A binder for this site on the ETS domain-containing protein of the coelacanth, Latimeria chalumnae, faces a mixed chemical problem. The site's helices present leucines, an isoleucine and a tryptophan, interspersed with acidic and basic side chains. Covering nonpolar surface is generally favorable, but stripping water from the charges beside it can be costly.

The target sequence: SGPIQLWQFLLELLLDRSTQSVISWTGDGWEFKLSDPNEVAKLWGRRKNKPKMNYEKLSRGLRYYYHKNIIHKTGGKRYVYRFVCDVQSLLGKTAEELHAILDVRARDQN

The starting binder, a nanobody of 119 residues: QVQLQESGGGLVQAGGSLRLSCAASGSIDSFAFVGWYRQAPGKLRELVAAIIFRVLLTYADSVKGRFTISRDNAKNTVYLQMNSLKAEDTAVYYCNARDLDDIKPPVYWGQGTQVTVSS

Predicted starting complex, target first:
Amino acid sequence: SGPIQLWQFLLELLLDRSTQSVISWTGDGWEFKLSDPNEVAKLWGRRKNKPKMNYEKLSRGLRYYYHKNIIHKTGGKRYVYRFVCDVQSLLGKTAEELHAILDVRARDQN
Amino acid sequence: QVQLQESGGGLVQAGGSLRLSCAASGSIDSFAFVGWYRQAPGKLRELVAAIIFRVLLTYADSVKGRFTISRDNAKNTVYLQMNSLKAEDTAVYYCNARDLDDIKPPVYWGQGTQVTVSS
Repeated sequence: SGPIQLWQFLLELLLDRSTQSVISWTGDGWEFKLSDPNEVAKLWGRRKNKPKMNYEKLSRGLRYYYHKNIIHKTGGKRYVYRFVCDVQSLLGKTAEELHAILDVRARDQN
Repeated sequence: QVQLQESGGGLVQAGGSLRLSCAASGSIDSFAFVGWYRQAPGKLRELVAAIIFRVLLTYADSVKGRFTISRDNAKNTVYLQMNSLKAEDTAVYYCNARDLDDIKPPVYWGQGTQVTVSS
């Protein structure tokens, strides 16, 4: 396998109960929110050994994904995004199954 | 190419314990999914336990509280600790993994190890 990409790292955090306070599923399919975008960027910087990483730079990485059909921005909601790639095939779980495993409640993230 | 080899199966009395091991020929740190399936004669293969993205542990309802999945990255090995075994746990147990490749993640299967629980 190659080096971890940003979208894979975000998915890793979304599957980790210990990071739910900074990034979490909203409960609507593969939609997620960066509740603490600066902390997410700090964690990403740590993973890539880039100590000057910040949300401005991370968000440019997310914008790159729009044309690649990996992640799209949810319009009208700050820090809310959605995986549009085939996460179900990668994880072997539907979004609903994963939400049940993680105890995600619809619309308790805003 | 990663190869998976299961071990630790055998014959055990009901109420007993076994620990299954799944040794990988390469690093398991990159697996998006690694877990154990089982198949009893005449039944469909079912998921028993898995580690998803190194962080999320999931279990079939029938084994919750009795089985524990874990891993040792230094040994490239995934374990299934099976306690309080019942006759219904008798099956061939398979290790399965999916790599973190982002387009069509390669899927690897072990050859299986038999677990037989006598009453």

Residues are numbered sequentially along each chain, without an antibody numbering scheme. Every structure and every effect on binding here was computed, and none was measured.

In the starting model, the binder's CDR2 loop laid F53, V55 and L56 around target L15, while its R54 formed a salt bridge with target E12. From CDR3, L100 met target Q8 and P105 rested on target L90. A script chose the changes, making each variant from the best design so far, called the working design.

## Variant 1: L56R

Changing binder L56 to arginine gave a predicted loss. The leucine had sat against target L15, I101 and L102, and with arginine the complex could not be modelled confidently. A charged group probably suited that nonpolar cluster poorly.

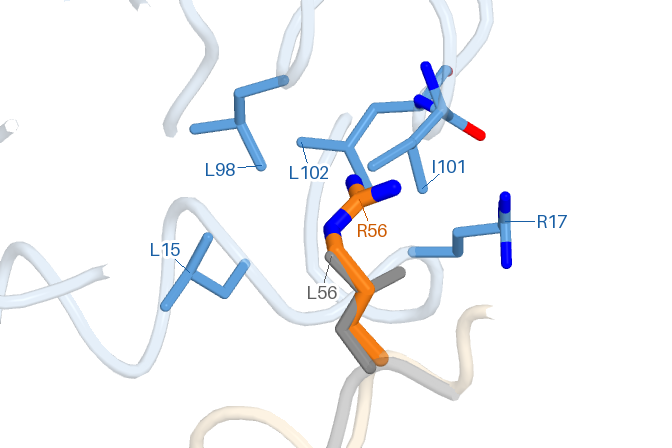
L56R laid onto the earlier design's pose, with the old side chain in gray, the new one in orange and target L15, R17, L98, I101 and L102 in blue. Each close-up shows one of several predicted models, with close polar atoms joined by dashes; some don't hold up in repeat predictions, and the text doesn't count them.

## Variant 2: T58V and D99A

Together, T58V in CDR2 and D99A in CDR3 brought a predicted gain. Threonine had only grazed target K93 and I101, whereas valine, with a methyl in place of the hydroxyl, settled against I101. Position 99 lost its charge and stayed at the fringe of target L90. Better nonpolar packing is a plausible explanation, though neither change was tested alone. Both entered the working design.

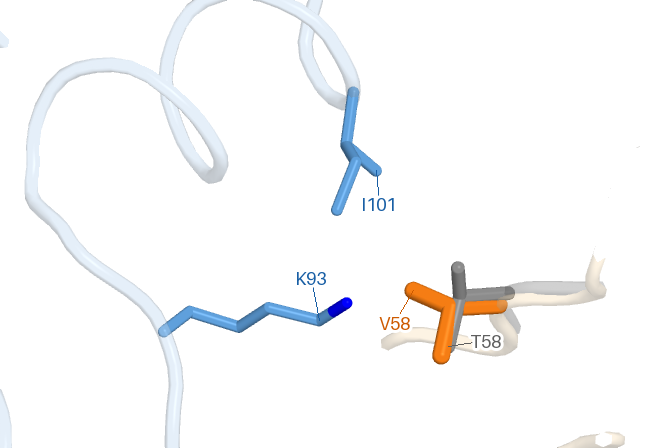
T58V with target K93 and I101.

## Variant 3: F53Q and I103L

Pairing F53Q with I103L produced a large predicted loss. The binder's phenylalanine had reached across target Q8, L11, E12, L15, L90 and L91, while its I103 had no consistent partner. The variant found no reliable placement, and the old contacts made position 53 the likelier cause.

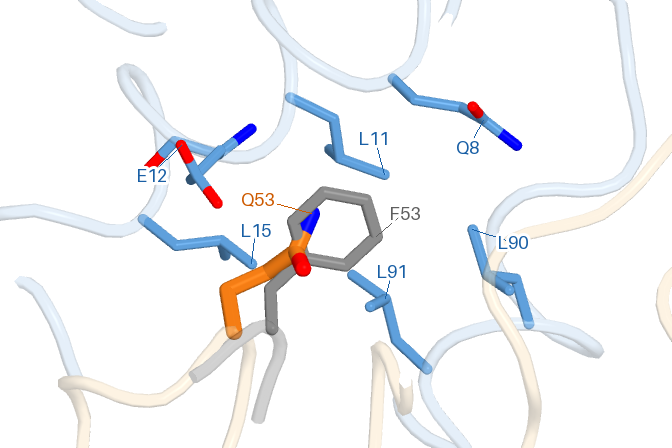
F53Q among target Q8, L11, E12, L15, L90 and L91.

## Variant 4: F53Q

On its own, F53Q also caused a large predicted loss. Again no convincing complex emerged, so this change was enough without I103L. Glutamine's amide prefers water or hydrogen-bond partners, and the target's leucine side chains presumably offered little in return for burying it.

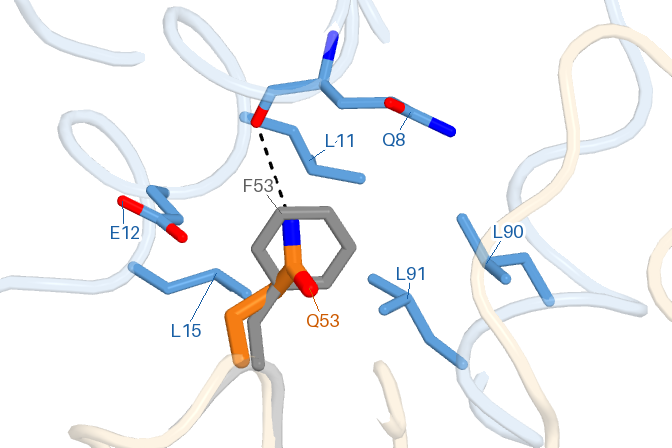
F53Q beside target L11, L15, L90 and L91, with Q8 and E12 also drawn.

## Variant 5: L56F

A large predicted loss followed from L56F. Leucine's fit against target L15, I101 and L102 gave way to an uncertain binding arrangement. Since both arginine and phenylalanine fared worse, this spot seemed to select for size and shape, with hydrophobicity alone being insufficient.

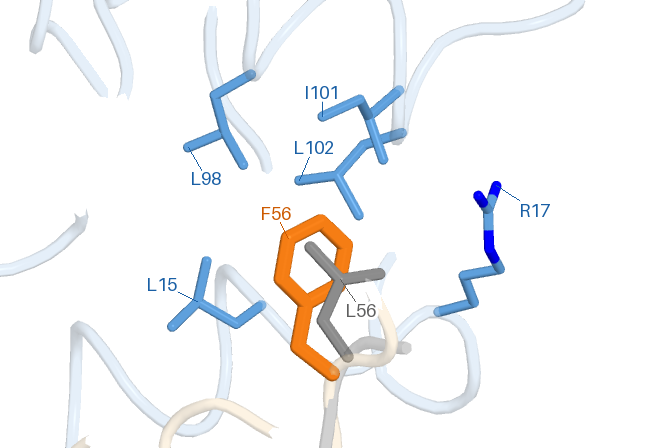
L56F with target L15, R17, L98, I101 and L102.

## Variant 6: F53Q and P105L

Combining F53Q with P105L led to a predicted loss. Glutamine still lay against target L11, E12 and L15 but lacked the ring's contacts with Q8, L90 and L91. In CDR3, leucine kept proline's contact with target L90 and added S89. The setback was milder than with F53Q alone, suggesting some compensation from P105L, but neither change was kept.

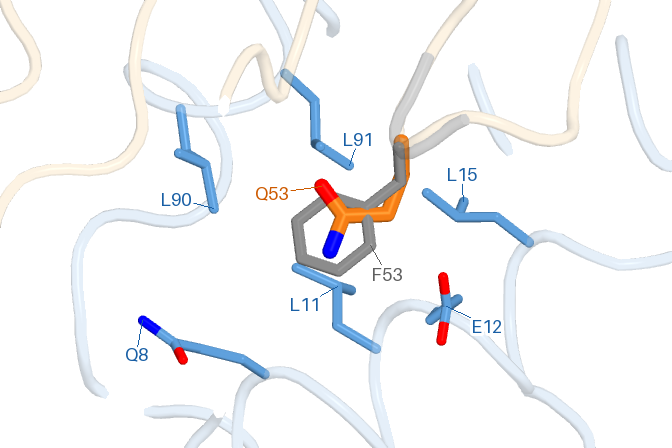
The F53Q change of this pair, with target Q8, L11, E12, L15, L90 and L91.

## Variant 7: I52Y

The CDR2 change I52Y came out as a predicted loss. Tyrosine preserved isoleucine's packing against target L91 and added a hydrogen bond to that residue's backbone, so the contacts did not explain the result. The larger ring may have been awkward to accommodate.

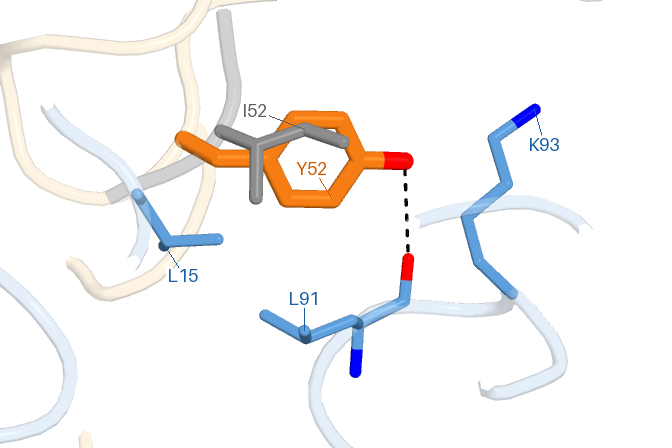
I52Y near target L15, L91 and K93.

## Variant 8: F53M and D101E

F53M and D101E jointly yielded a predicted gain. Methionine retained target L11, E12, L15 and L91 while giving up Q8 and L90. Glutamate at binder position 101, like aspartate, only brushed target W7 and L90. Nearby, binder L100 and D102 gained packing against W7, and L100 picked up a backbone hydrogen bond to target Q8.

Methionine is flexible like glutamine but nonpolar, which probably suited the surrounding leucines. The benefit could have come from either change, perhaps through the closer engagement of CDR3, and both were carried forward.

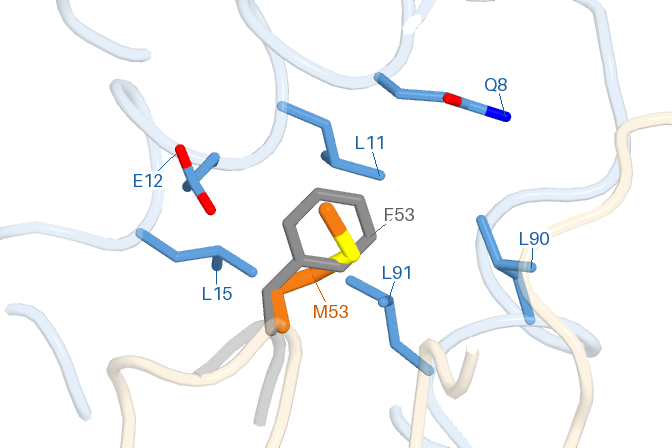
F53M with target Q8, L11, E12, L15, L90 and L91.

## Variant 9: V58G and L100Y

With V58G and L100Y, the result was a large predicted loss. Binder V58 had touched target I101, and binder L100 had lain against W7, Q8 and L90. The variant could not be placed with confidence. Glycine removed a side chain at one patch while tyrosine added bulk at another, and either could have been responsible.

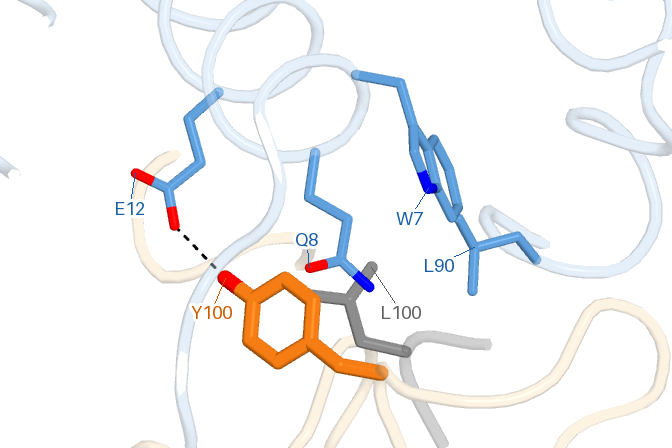
L100Y beside target W7, Q8, E12 and L90.

## Variant 10: L100Q and E101F

The adjacent changes L100Q and E101F gave a large predicted loss. Glutamine stayed against target Q8 but lost the backbone hydrogen bond and the packing with W7 and L90. Phenylalanine merely skimmed W7 and Q8, and binder D102 lost its hold on target W7 and I70. The pair appeared to loosen CDR3 from this nonpolar surface.

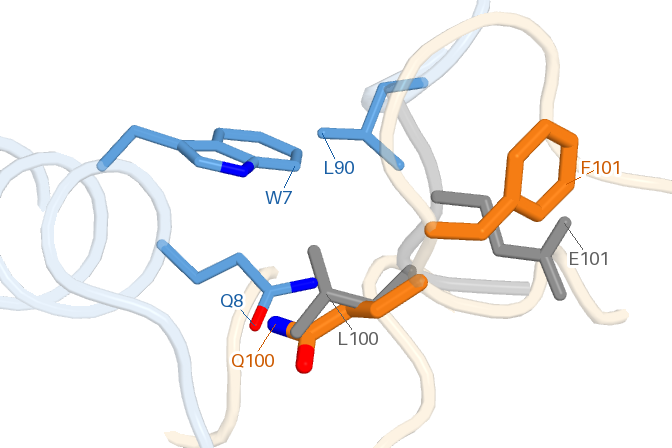
L100Q and E101F with target W7, Q8 and L90.

## Variant 11: I52V and R98K

Making I52V and R98K together resulted in a large predicted loss. The isoleucine had leaned on target L91, and the arginine had hydrogen-bonded to the backbone of target S89. No dependable model of the new complex emerged. Both replacements are chemically conservative but shorter, so lost reach at either position was a possible cause.

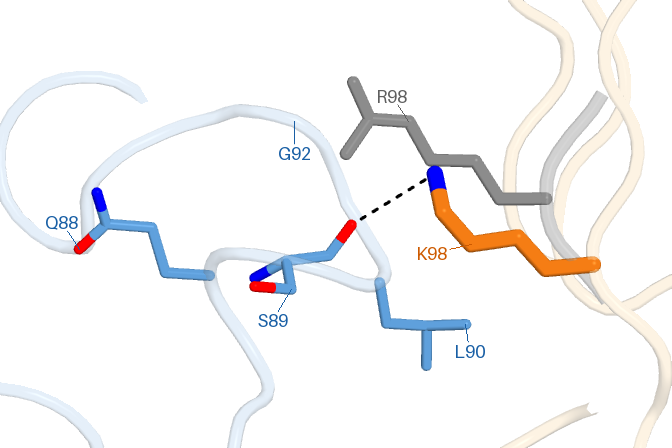
R98K near target Q88, S89, L90 and G92.

## Variant 12: L56D and V58I

For L56D with V58I, the predicted loss was large. Both original binder residues had rested on target I101, and the variant's position on the target was left unresolved. A carboxylate facing nonpolar surface was the likelier problem, given the earlier results at position 56, although V58I was never tested separately.

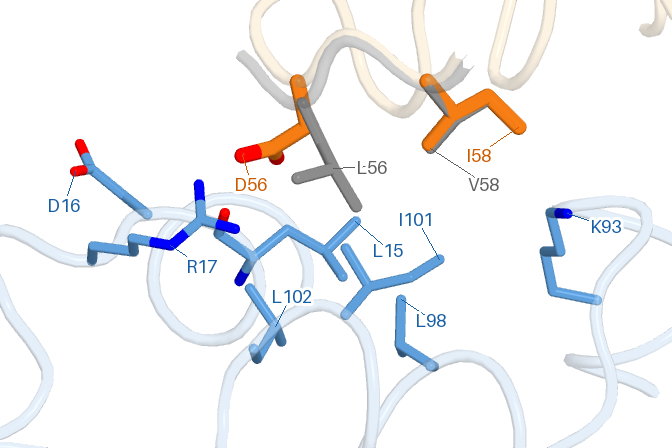
L56D and V58I laid onto the earlier design's pose, with target residues including L15, K93, I101 and L102.

## Variant 13: D102R

Reversing a CDR3 charge with D102R delivered a predicted gain. Arginine kept aspartate's contacts with target W7 and I70 and extended to C85, although binder L100 lost its backbone hydrogen bond to Q8. No new salt bridge appeared, so the longer side chain may have helped by covering more nonpolar surface. The change joined the working design.

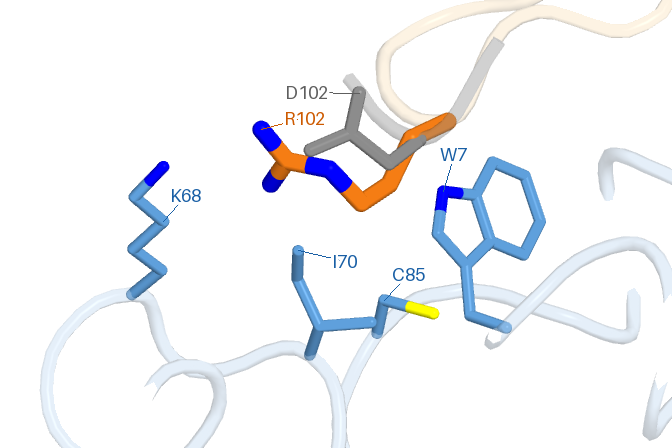
D102R with target W7, K68, I70 and C85.

## Variant 14: M53Q and K104V

M53Q and K104V together incurred a large predicted loss. In the working design, methionine had contacted target Q8, L11, E12, L15 and L91, whereas binder K104 had no lasting contact. The variant had no well-defined bound arrangement. This matched glutamine's earlier showing at position 53, though a contribution from K104V could not be excluded.

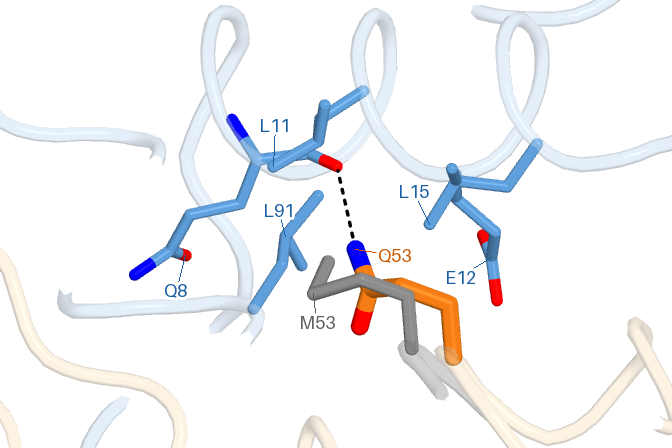
M53Q among target Q8, L11, E12, L15 and L91.

## Variant 15: I52L

The swap I52L registered a predicted gain and was kept. Isoleucine had contacted target L91 and K93, while leucine retained only L91, so the contacts offered no clear reason. Moving the branch point farther from the backbone may have eased the fit.

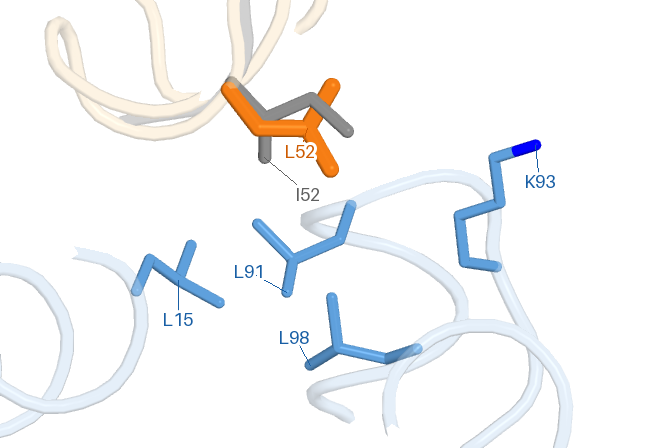
I52L with target L15, L91, K93 and L98.

## Variant 16: P106Y

In CDR3, P106Y produced a predicted loss. Neither residue made steady contact with the target, yet binder L100 lost its packing against target W7, and binder R102 lost both W7 and I70. Proline restricts the backbone and may have held the loop in a useful shape, and it stayed in the working design.

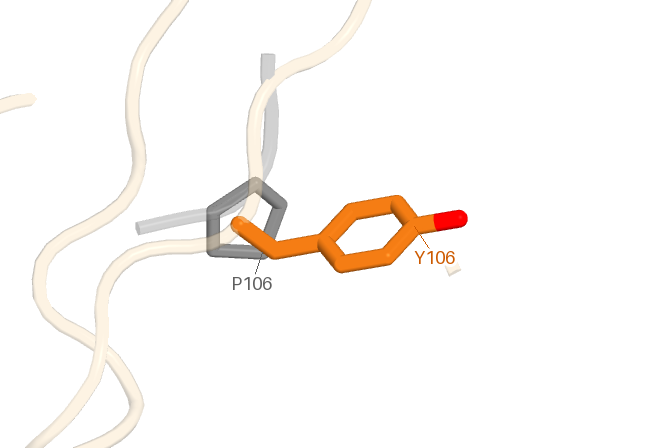
P106Y, with no target residue close enough to be drawn.

## What the target wants from a binder

The best design was variant 15, carrying I52L, F53M, T58V, D99A, D101E and D102R. It showed a large predicted gain over the start, and its interface was modelled with confidence.

Its sequence: QVQLQESGGGLVQAGGSLRLSCAASGSIDSFAFVGWYRQAPGKLRELVAAILMRVLLVYADSVKGRFTISRDNAKNTVYLQMNSLKAEDTAVYYCNARALERIKPPVYWGQGTQVTVSS

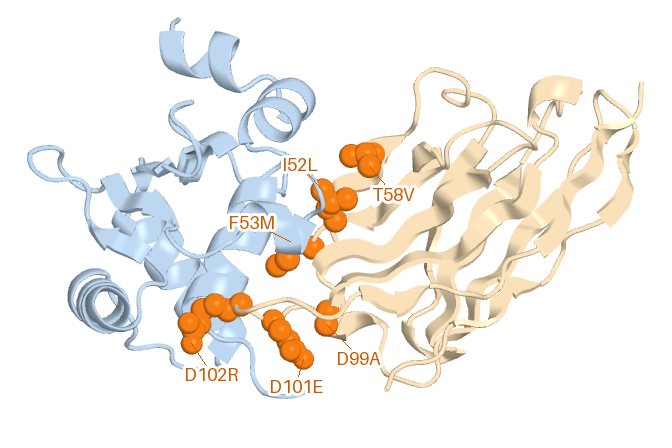
The whole final complex, with the target in pale blue, the binder in pale orange and side chains that differ from the start as orange spheres.

In CDR2, the predictions favored nonpolar side chains of moderate size: leucine at 52 against target L91, methionine at 53 among L11, L15 and L91, leucine at 56 against L15, I101 and L102, and valine at 58 on I101. The methionine and valine each arrived with a second change, so their individual benefits were less certain. Binder R54 kept its salt bridge with target E12, despite lying near target R47, but was never varied.

In CDR3, the favored design used R98 to reach the backbone of target S89, L100 to cover W7 and Q8, and the long side chain of R102 to span W7, I70 and C85. Binder P105 rested on target S89 and L90, while P106 seemed to support the loop indirectly.

The predictions argued against glutamine at binder position 53, charge or an aromatic ring at 56, and tyrosine at 52 or 106. Paired changes also cautioned against removing the side chain at 58, shortening 52 or 98, and replacing L100. Overall, they favored well-fitted cover for the target's nonpolar patches over extra bulk or an extra hydrogen bond.